The target is a bacterial BrnT family toxin.

Target sequence: MPDLRRSERLPWARPMLDNADAMEVLDWDFKEGDGIVKTYVWLKDFDYLMVLKKYPDGRRRLITSFWVEYQNTRRKLEKKYDRRIR

Starting binder, a nanobody numbered sequentially along its chain: QVQLQESGGGLVQAGGSLRLSCAASGSSVFILFNGWYRQAPGKQRELVAVIMIHFAGYADSVKGRFTISRDNAKNTVYLQMDSLRPEDTAVYYCNALVLTPRVQRYWGQGTQVTVSS

Predicted structure:
Amino acid sequence: MPDLRRSERLPWARPMLDNADAMEVLDWDFKEGDGIVKTYVWLKDFDYLMVLKKYPDGRRRLITSFWVEYQNTRRKLEKKYDRRIR
Amino acid sequence: QVQLQESGGGLVQAGGSLRLSCAASGSSVFILFNGWYRQAPGKQRELVAVIMIHFAGYADSVKGRFTISRDNAKNTVYLQMDSLRPEDTAVYYCNALVLTPRVQRYWGQGTQVTVSS
């Protein structure tokens, strides 16, 4: 069975409910080394990340999403943001 | 560009049910987040329920009675409200974060829900 705690973990429930209309979002496109372009969407108030594949016609498809739990992961995301497609 | 249209509000007896809908219109929309809020007369607006791609969350006051769901094909989010109480009386607003091509926030105009005892 997949990790049921992921969908049942409501550690975000209270902060999301308190901050949903003020939610800070950082979004950017990034070209990976293999030429694939991805769109990153980081809901920073909740430390939630969504990663989507961006096709040449502008369509997007969700690849993954997860909670950003560690400072090392935040640093890696910030480096990708610095190297984003402008 | 994107508009949110709420529907499904109305008058209902205590213990009854209503289903609210919020349909997003506009081309090439990718909805990242939906939320339902409500505001009763003389009170501050409060968040009721949220839905993202993989999960949903609820305010304690509605947990177990309300269910948020989403139909991605129709770009529509729903709030099923069961076991309604007079204190659920409020204007209900939907909210969305939409990626087009950057993230933007949209609000609906609201739909009235009135629960009589």

All structures and binding changes described here are computed predictions, not laboratory measurements.

## Round 1: L99Q

Problem: Tell me if L99Q, in the binder's CDR3, compromises predicted binding.

Solution: Yes, severely. The leucine rests against target T39 and R60, whereas the glutamine variant cannot be placed on the target with confidence. A polar amide may be a poor substitute for this nonpolar contact. The starting design remains the running best.

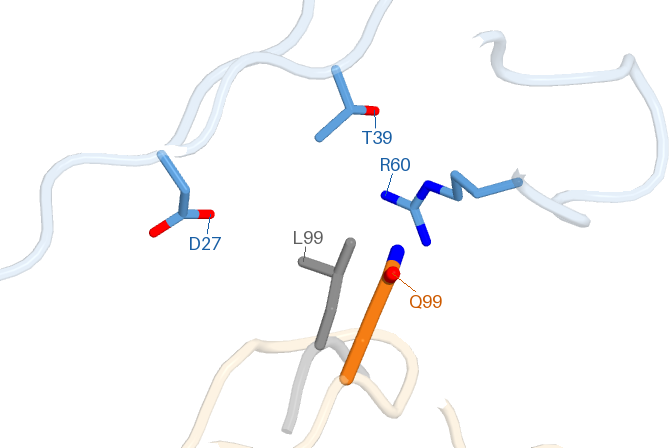
L99Q, overlaid on the starting pose, with the old side chain gray, the new one orange and target D27, T39 and R60 blue. These views use one predicted model apiece and draw its polar contacts as dashes; some don't hold up in repeat predictions, and the text doesn't count them.

## Round 2: R105L

Problem: Does R105L, in CDR3, strengthen predicted binding to the target?

Solution: No, it stays about the same, and the edit is not kept. Arginine hydrogen-bonds to the backbone of target A20 and touches D21, while leucine meets target M23 in a shifted pose. New contacts, including binder L97 against target V25 and L43, may offset the losses.

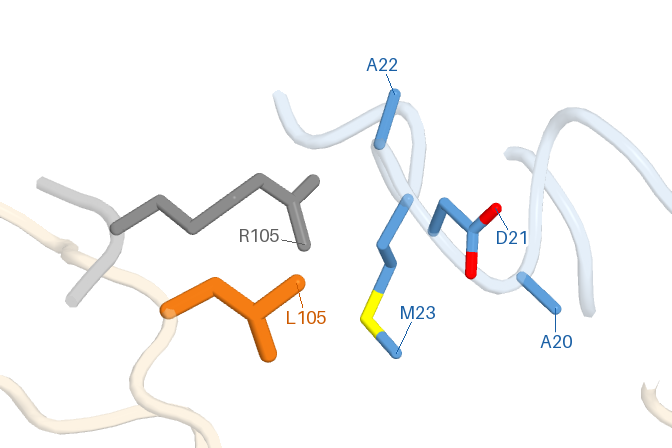
R105L beside target A20, D21, A22 and M23.

## Round 3: F55Y

Problem: What is the effect of the CDR2 edit F55Y on predicted binding?

Solution: Positive. This variant becomes the running best. Phenylalanine lies against target W12 and W67, and tyrosine against W12, M16 and Y48. Elsewhere, binder Y37 gains a hydrogen bond to target D21, while binder H54 loses its bond to target S65. A ring with a polar tip plausibly suits this patch, whose aromatic residues carry polar groups of their own.

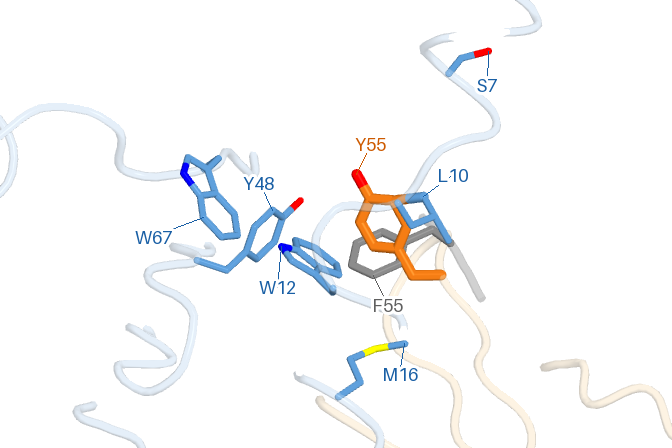
F55Y among target L10, W12, M16, Y48 and W67.

## Round 4: F30Y

Problem: Is the F30Y variant, edited in CDR1, predicted to be a stronger or weaker binder than the running best?

Solution: Weaker. Phenylalanine reaches target L52, R60 and L62, but tyrosine retains only L52. The added hydroxyl probably fits poorly beside leucine side chains, which offer it no hydrogen-bonding partner.

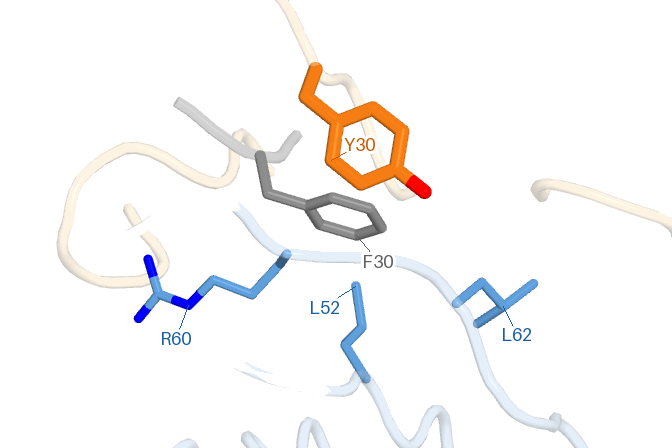
F30Y with target L52, R60 and L62.

## Round 5: Y55W

Problem: Classify the effect of Y55W, in CDR2, on predicted binding as increased, decreased or unchanged.

Solution: Decreased, by a large margin. Tryptophan hydrogen-bonds to target Y48 but gives up tyrosine's packing against W12 and M16. The binder shifts, separating its F30 from target R60 and L62 and breaking the bond between its Y37 and target D21. The larger ring system seems too bulky here.

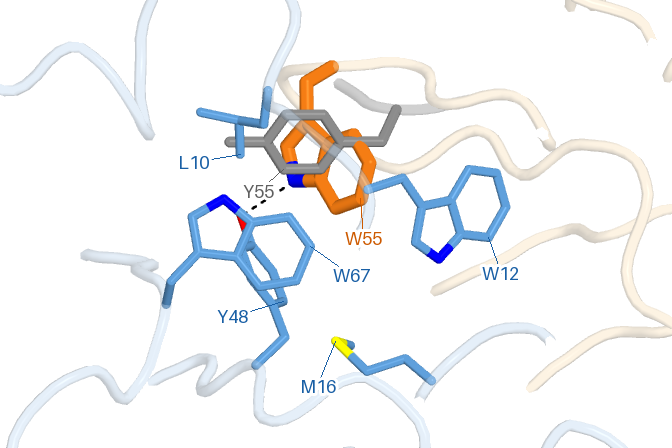
Y55W among target L10, W12, M16, Y48 and W67.

## Round 6: M52L

Problem: Tell me if M52L, in CDR2, compromises predicted binding.

Solution: No, it is intact, though no better, so methionine stays. Leucine preserves the contacts with target M16, L43, F46 and Y48 and adds M50, while binder F30 loses touch with target R60. This hydrophobic patch appears to accept either of these similarly sized nonpolar side chains.

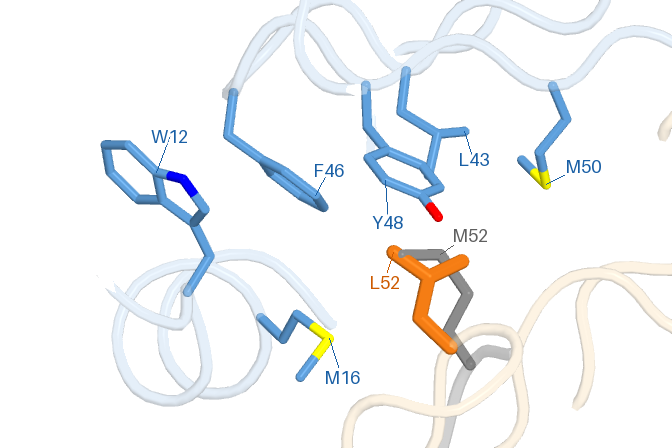
M52L with target M16, L43, F46, Y48 and M50.

## Round 7: V50I

Problem: Does V50I, in CDR2, strengthen predicted binding?

Solution: No, it gets weaker. Valine sits against M16 and L17 on a target helix, whereas isoleucine meets target W12 and F46 as the binder moves. Binder F33 leaves target A20, and binder Y37 loses its hydrogen bond to target D21. There may be too little room for extra bulk in the earlier pose.

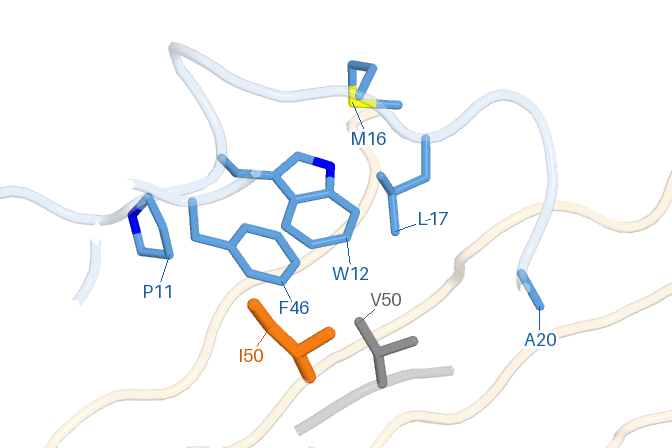
V50I near target W12, M16, L17, A20 and F46.

## Round 8: R105F

Problem: How does the CDR3 edit R105F affect predicted binding?

Solution: Negatively. Phenylalanine trades arginine's contacts with target A20 and D21 for packing against M23 and V25. The pose changes, and the hydrogen bond from binder Y37 to target D21 disappears. The new nonpolar contacts apparently fail to repay the lost polar ones.

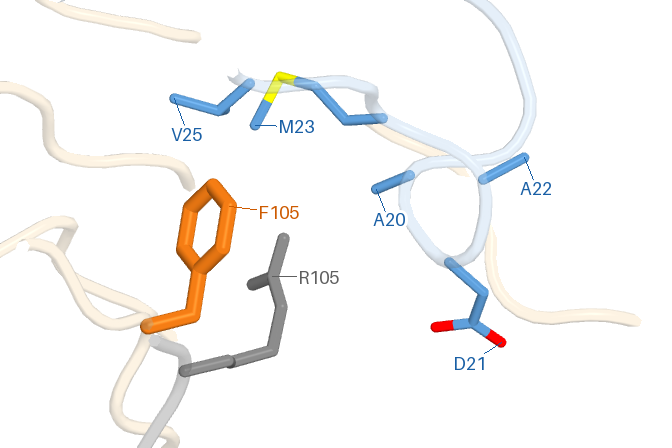
R105F beside target A20, D21, M23 and V25.

## Round 9: R105Y

Problem: Is the R105Y variant expected to be a stronger or weaker binder than the running best?

Solution: Much weaker. Tyrosine lies against target M23 without replacing arginine's hydrogen bond to the A20 backbone, and the binder shifts, again losing the bond from its Y37 to target D21. Since leucine is tolerated in the starting design, the trouble may be fitting a rigid ring here, more than losing arginine.

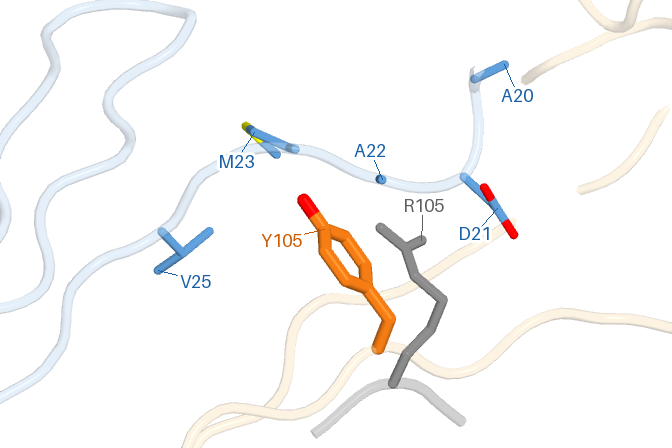
R105Y beside target A20, D21, M23 and V25.

## Round 10: S28E

Problem: Classify predicted binding after the CDR1 edit S28E as increased, decreased or unchanged.

Solution: Essentially unchanged, so the edit is set aside. Serine hydrogen-bonds to the backbone of D57 and touches G58, both in a target loop. Glutamate keeps only the G58 contact, which suggests that the hydrogen bond contributes little.

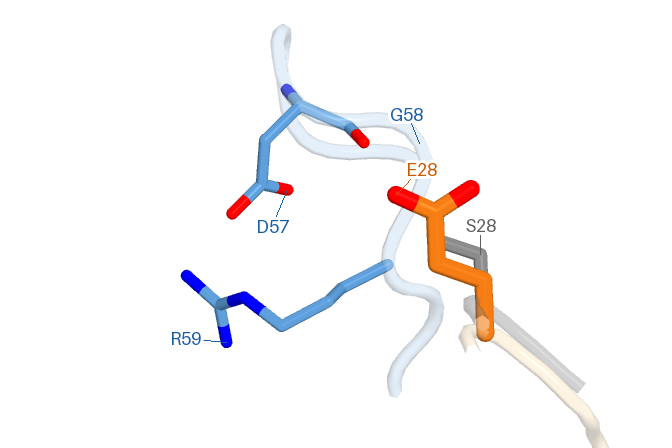
S28E next to target D57, G58 and R59.

## Round 11: Y55E

Problem: Tell me if Y55E, in CDR2, compromises predicted binding.

Solution: No, it holds at about the same level, and tyrosine stays. Glutamate gives up target M16 and Y48 but still touches W12 and now hydrogen-bonds to it. That bond may compensate for the lost packing, so an aromatic ring does not seem essential here.

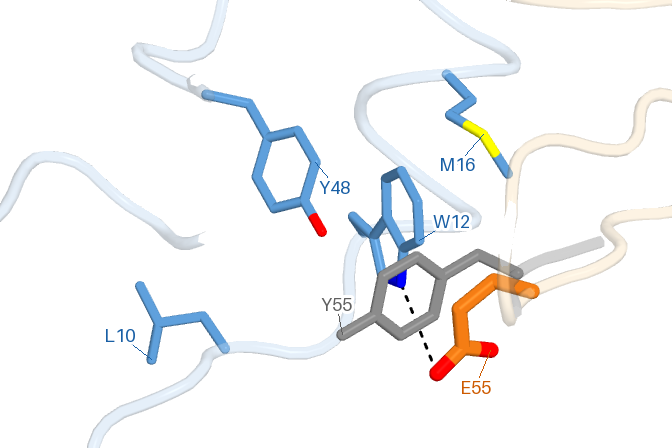
Y55E among target L10, W12, M16 and Y48.

## Round 12: V103R

Problem: Does V103R, in CDR3, strengthen predicted binding?

Solution: No, it weakens. Valine rests against V25 and D27 on a target strand. Arginine forms a salt bridge with D27 and a hydrogen bond to the V25 backbone, yet binder F30, L47 and M52 lose contact with target L62, A20 and M16, respectively. Accommodating the long side chain may cost more packing than its polar bonds are worth.

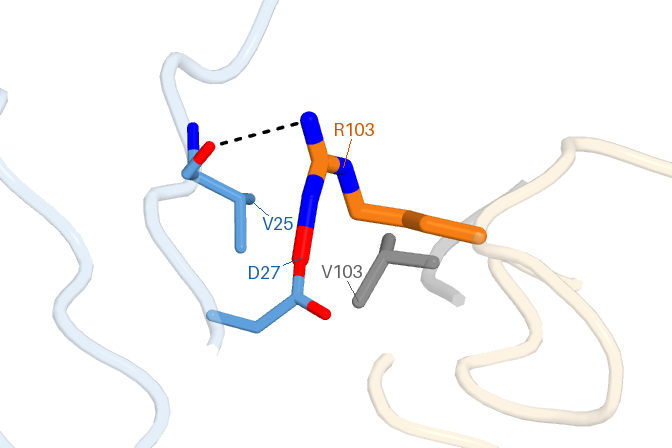
V103R with target V25 and D27.

## Round 13: V50A

Problem: What is the effect of V50A, in CDR2, on predicted binding?

Solution: Neutral. Valine is retained. Alanine keeps the contact with target M16 but no longer reaches L17, and binder F33 now also touches target M16. Taken with V50I, this suggests that the position tolerates shrinking better than growing.

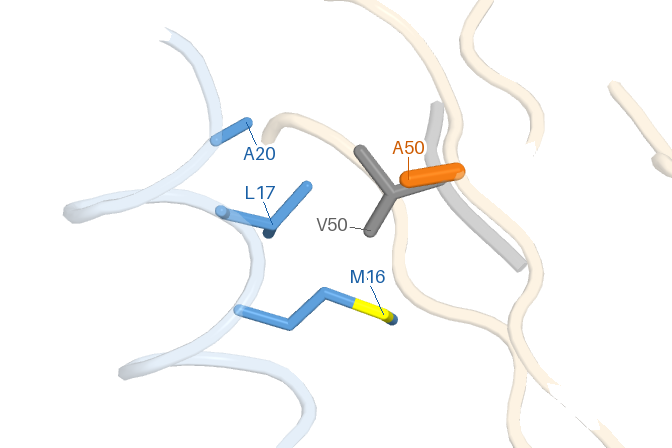
V50A near target M16, L17 and A20.

## Round 14: V103A

Problem: Is the V103A variant, edited in CDR3, predicted to bind more strongly or more weakly than the running best?

Solution: More weakly. Alanine still touches target D27 and hydrogen-bonds to it through its own backbone, but loses valine's contact with V25. Binder L97 also parts from target M23. With arginine unfavorable too, a medium-sized nonpolar side chain looks like the better match for this strand.

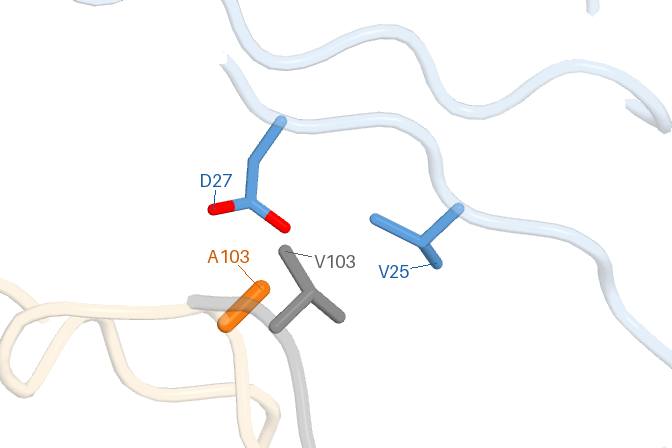
V103A with target V25 and D27.

## Round 15: S28G

Problem: Classify the effect of S28G, in CDR1, on predicted binding as increased, decreased or unchanged.

Solution: About unchanged, and serine stays. Glycine loses the hydrogen bond to the backbone of target D57 and only grazes G58 and R60. As with glutamate, the result suggests that the interface depends little on this side chain.

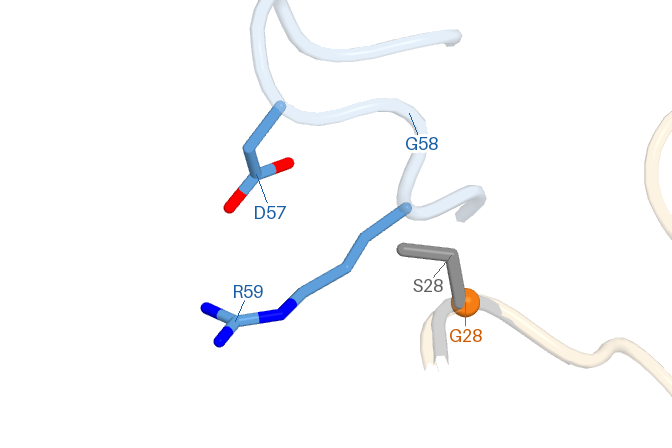
S28G next to target D57, G58 and R59.

## Round 16: I53D

Problem: Tell me if I53D, in CDR2, compromises predicted binding.

Solution: It doesn't; it strengthens it, and I53D joins F55Y in the running best. Isoleucine lies against target Y48 and M50. Aspartate stays against Y48 and hydrogen-bonds to both Y48 and S65, while binder M52 picks up target M50. The likely explanation is that a carboxylate can partner the target's hydroxyl groups, which isoleucine cannot.

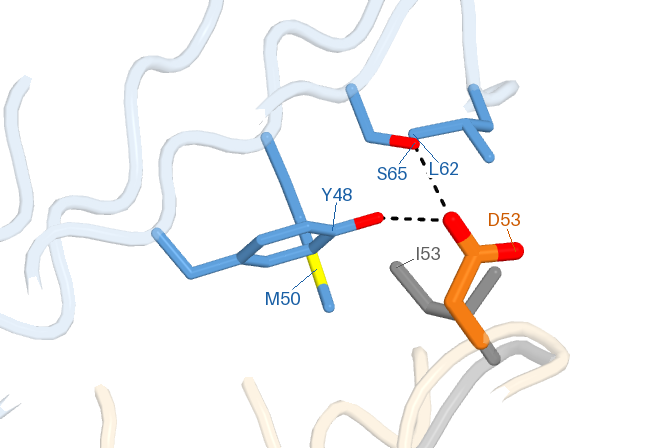
I53D among target Y48, M50, L62 and S65.

## Round 17: F33Y

Problem: Does F33Y, in CDR1, strengthen predicted binding?

Solution: No, it gets weaker. Phenylalanine nestles against target M16, A20 and M23. Tyrosine keeps A20 and M23 but exchanges the M16 packing for a hydrogen bond to that residue's backbone. Burying a hydroxyl on this largely nonpolar surface may cost more than the bond returns.

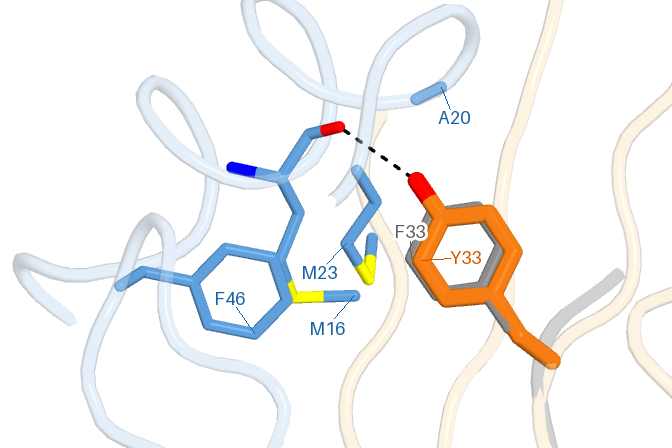
F33Y with target M16, A20, M23 and F46.

## What the target wants

The best design overall carries F55Y/I53D. It is predicted to bind far better than the starting nanobody, with moderate confidence in the modelled interface.

Final sequence: QVQLQESGGGLVQAGGSLRLSCAASGSSVFILFNGWYRQAPGKQRELVAVIMDHYAGYADSVKGRFTISRDNAKNTVYLQMDSLRPEDTAVYYCNALVLTPRVQRYWGQGTQVTVSS

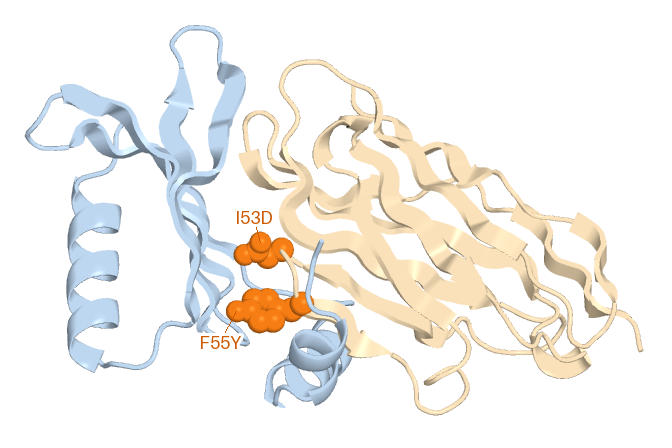
The final complex, with the target pale blue, the binder pale orange and the side chains of F55Y/I53D as orange spheres.

The predictions favor a binder that covers the target's hydrophobic surface with nonpolar side chains of the right size. In CDR1, that means phenylalanine at 30, against target L52 and L62, and at 33, against target M16, A20 and M23. In CDR2, it means valine or alanine at 50 and methionine or leucine at 52. In CDR3, it means leucine at 99, beside target T39 and R60, and valine at 103, over target V25 and D27.

Polar groups are favored at particular sites: aspartate at binder position 53, facing target Y48 and S65, and tyrosine at 55, beside target W12, where glutamate does about as well when tried without I53D. Binder Y37 and R105 supply hydrogen bonds around target A20 and D21, and binder R102 forms a salt bridge with target D27, although no edit tests Y37 or R102 directly. Binder position 28 appears permissive.

The predictions argue against tyrosine at binder positions 30 and 33, isoleucine at 50, tryptophan at 55, glutamine at 99, alanine or arginine at 103, and aromatic rings at 105. A new hydrogen bond or salt bridge is not enough by itself, and it seems most useful when the binder holds its pose and the nearby hydrophobic surface stays covered.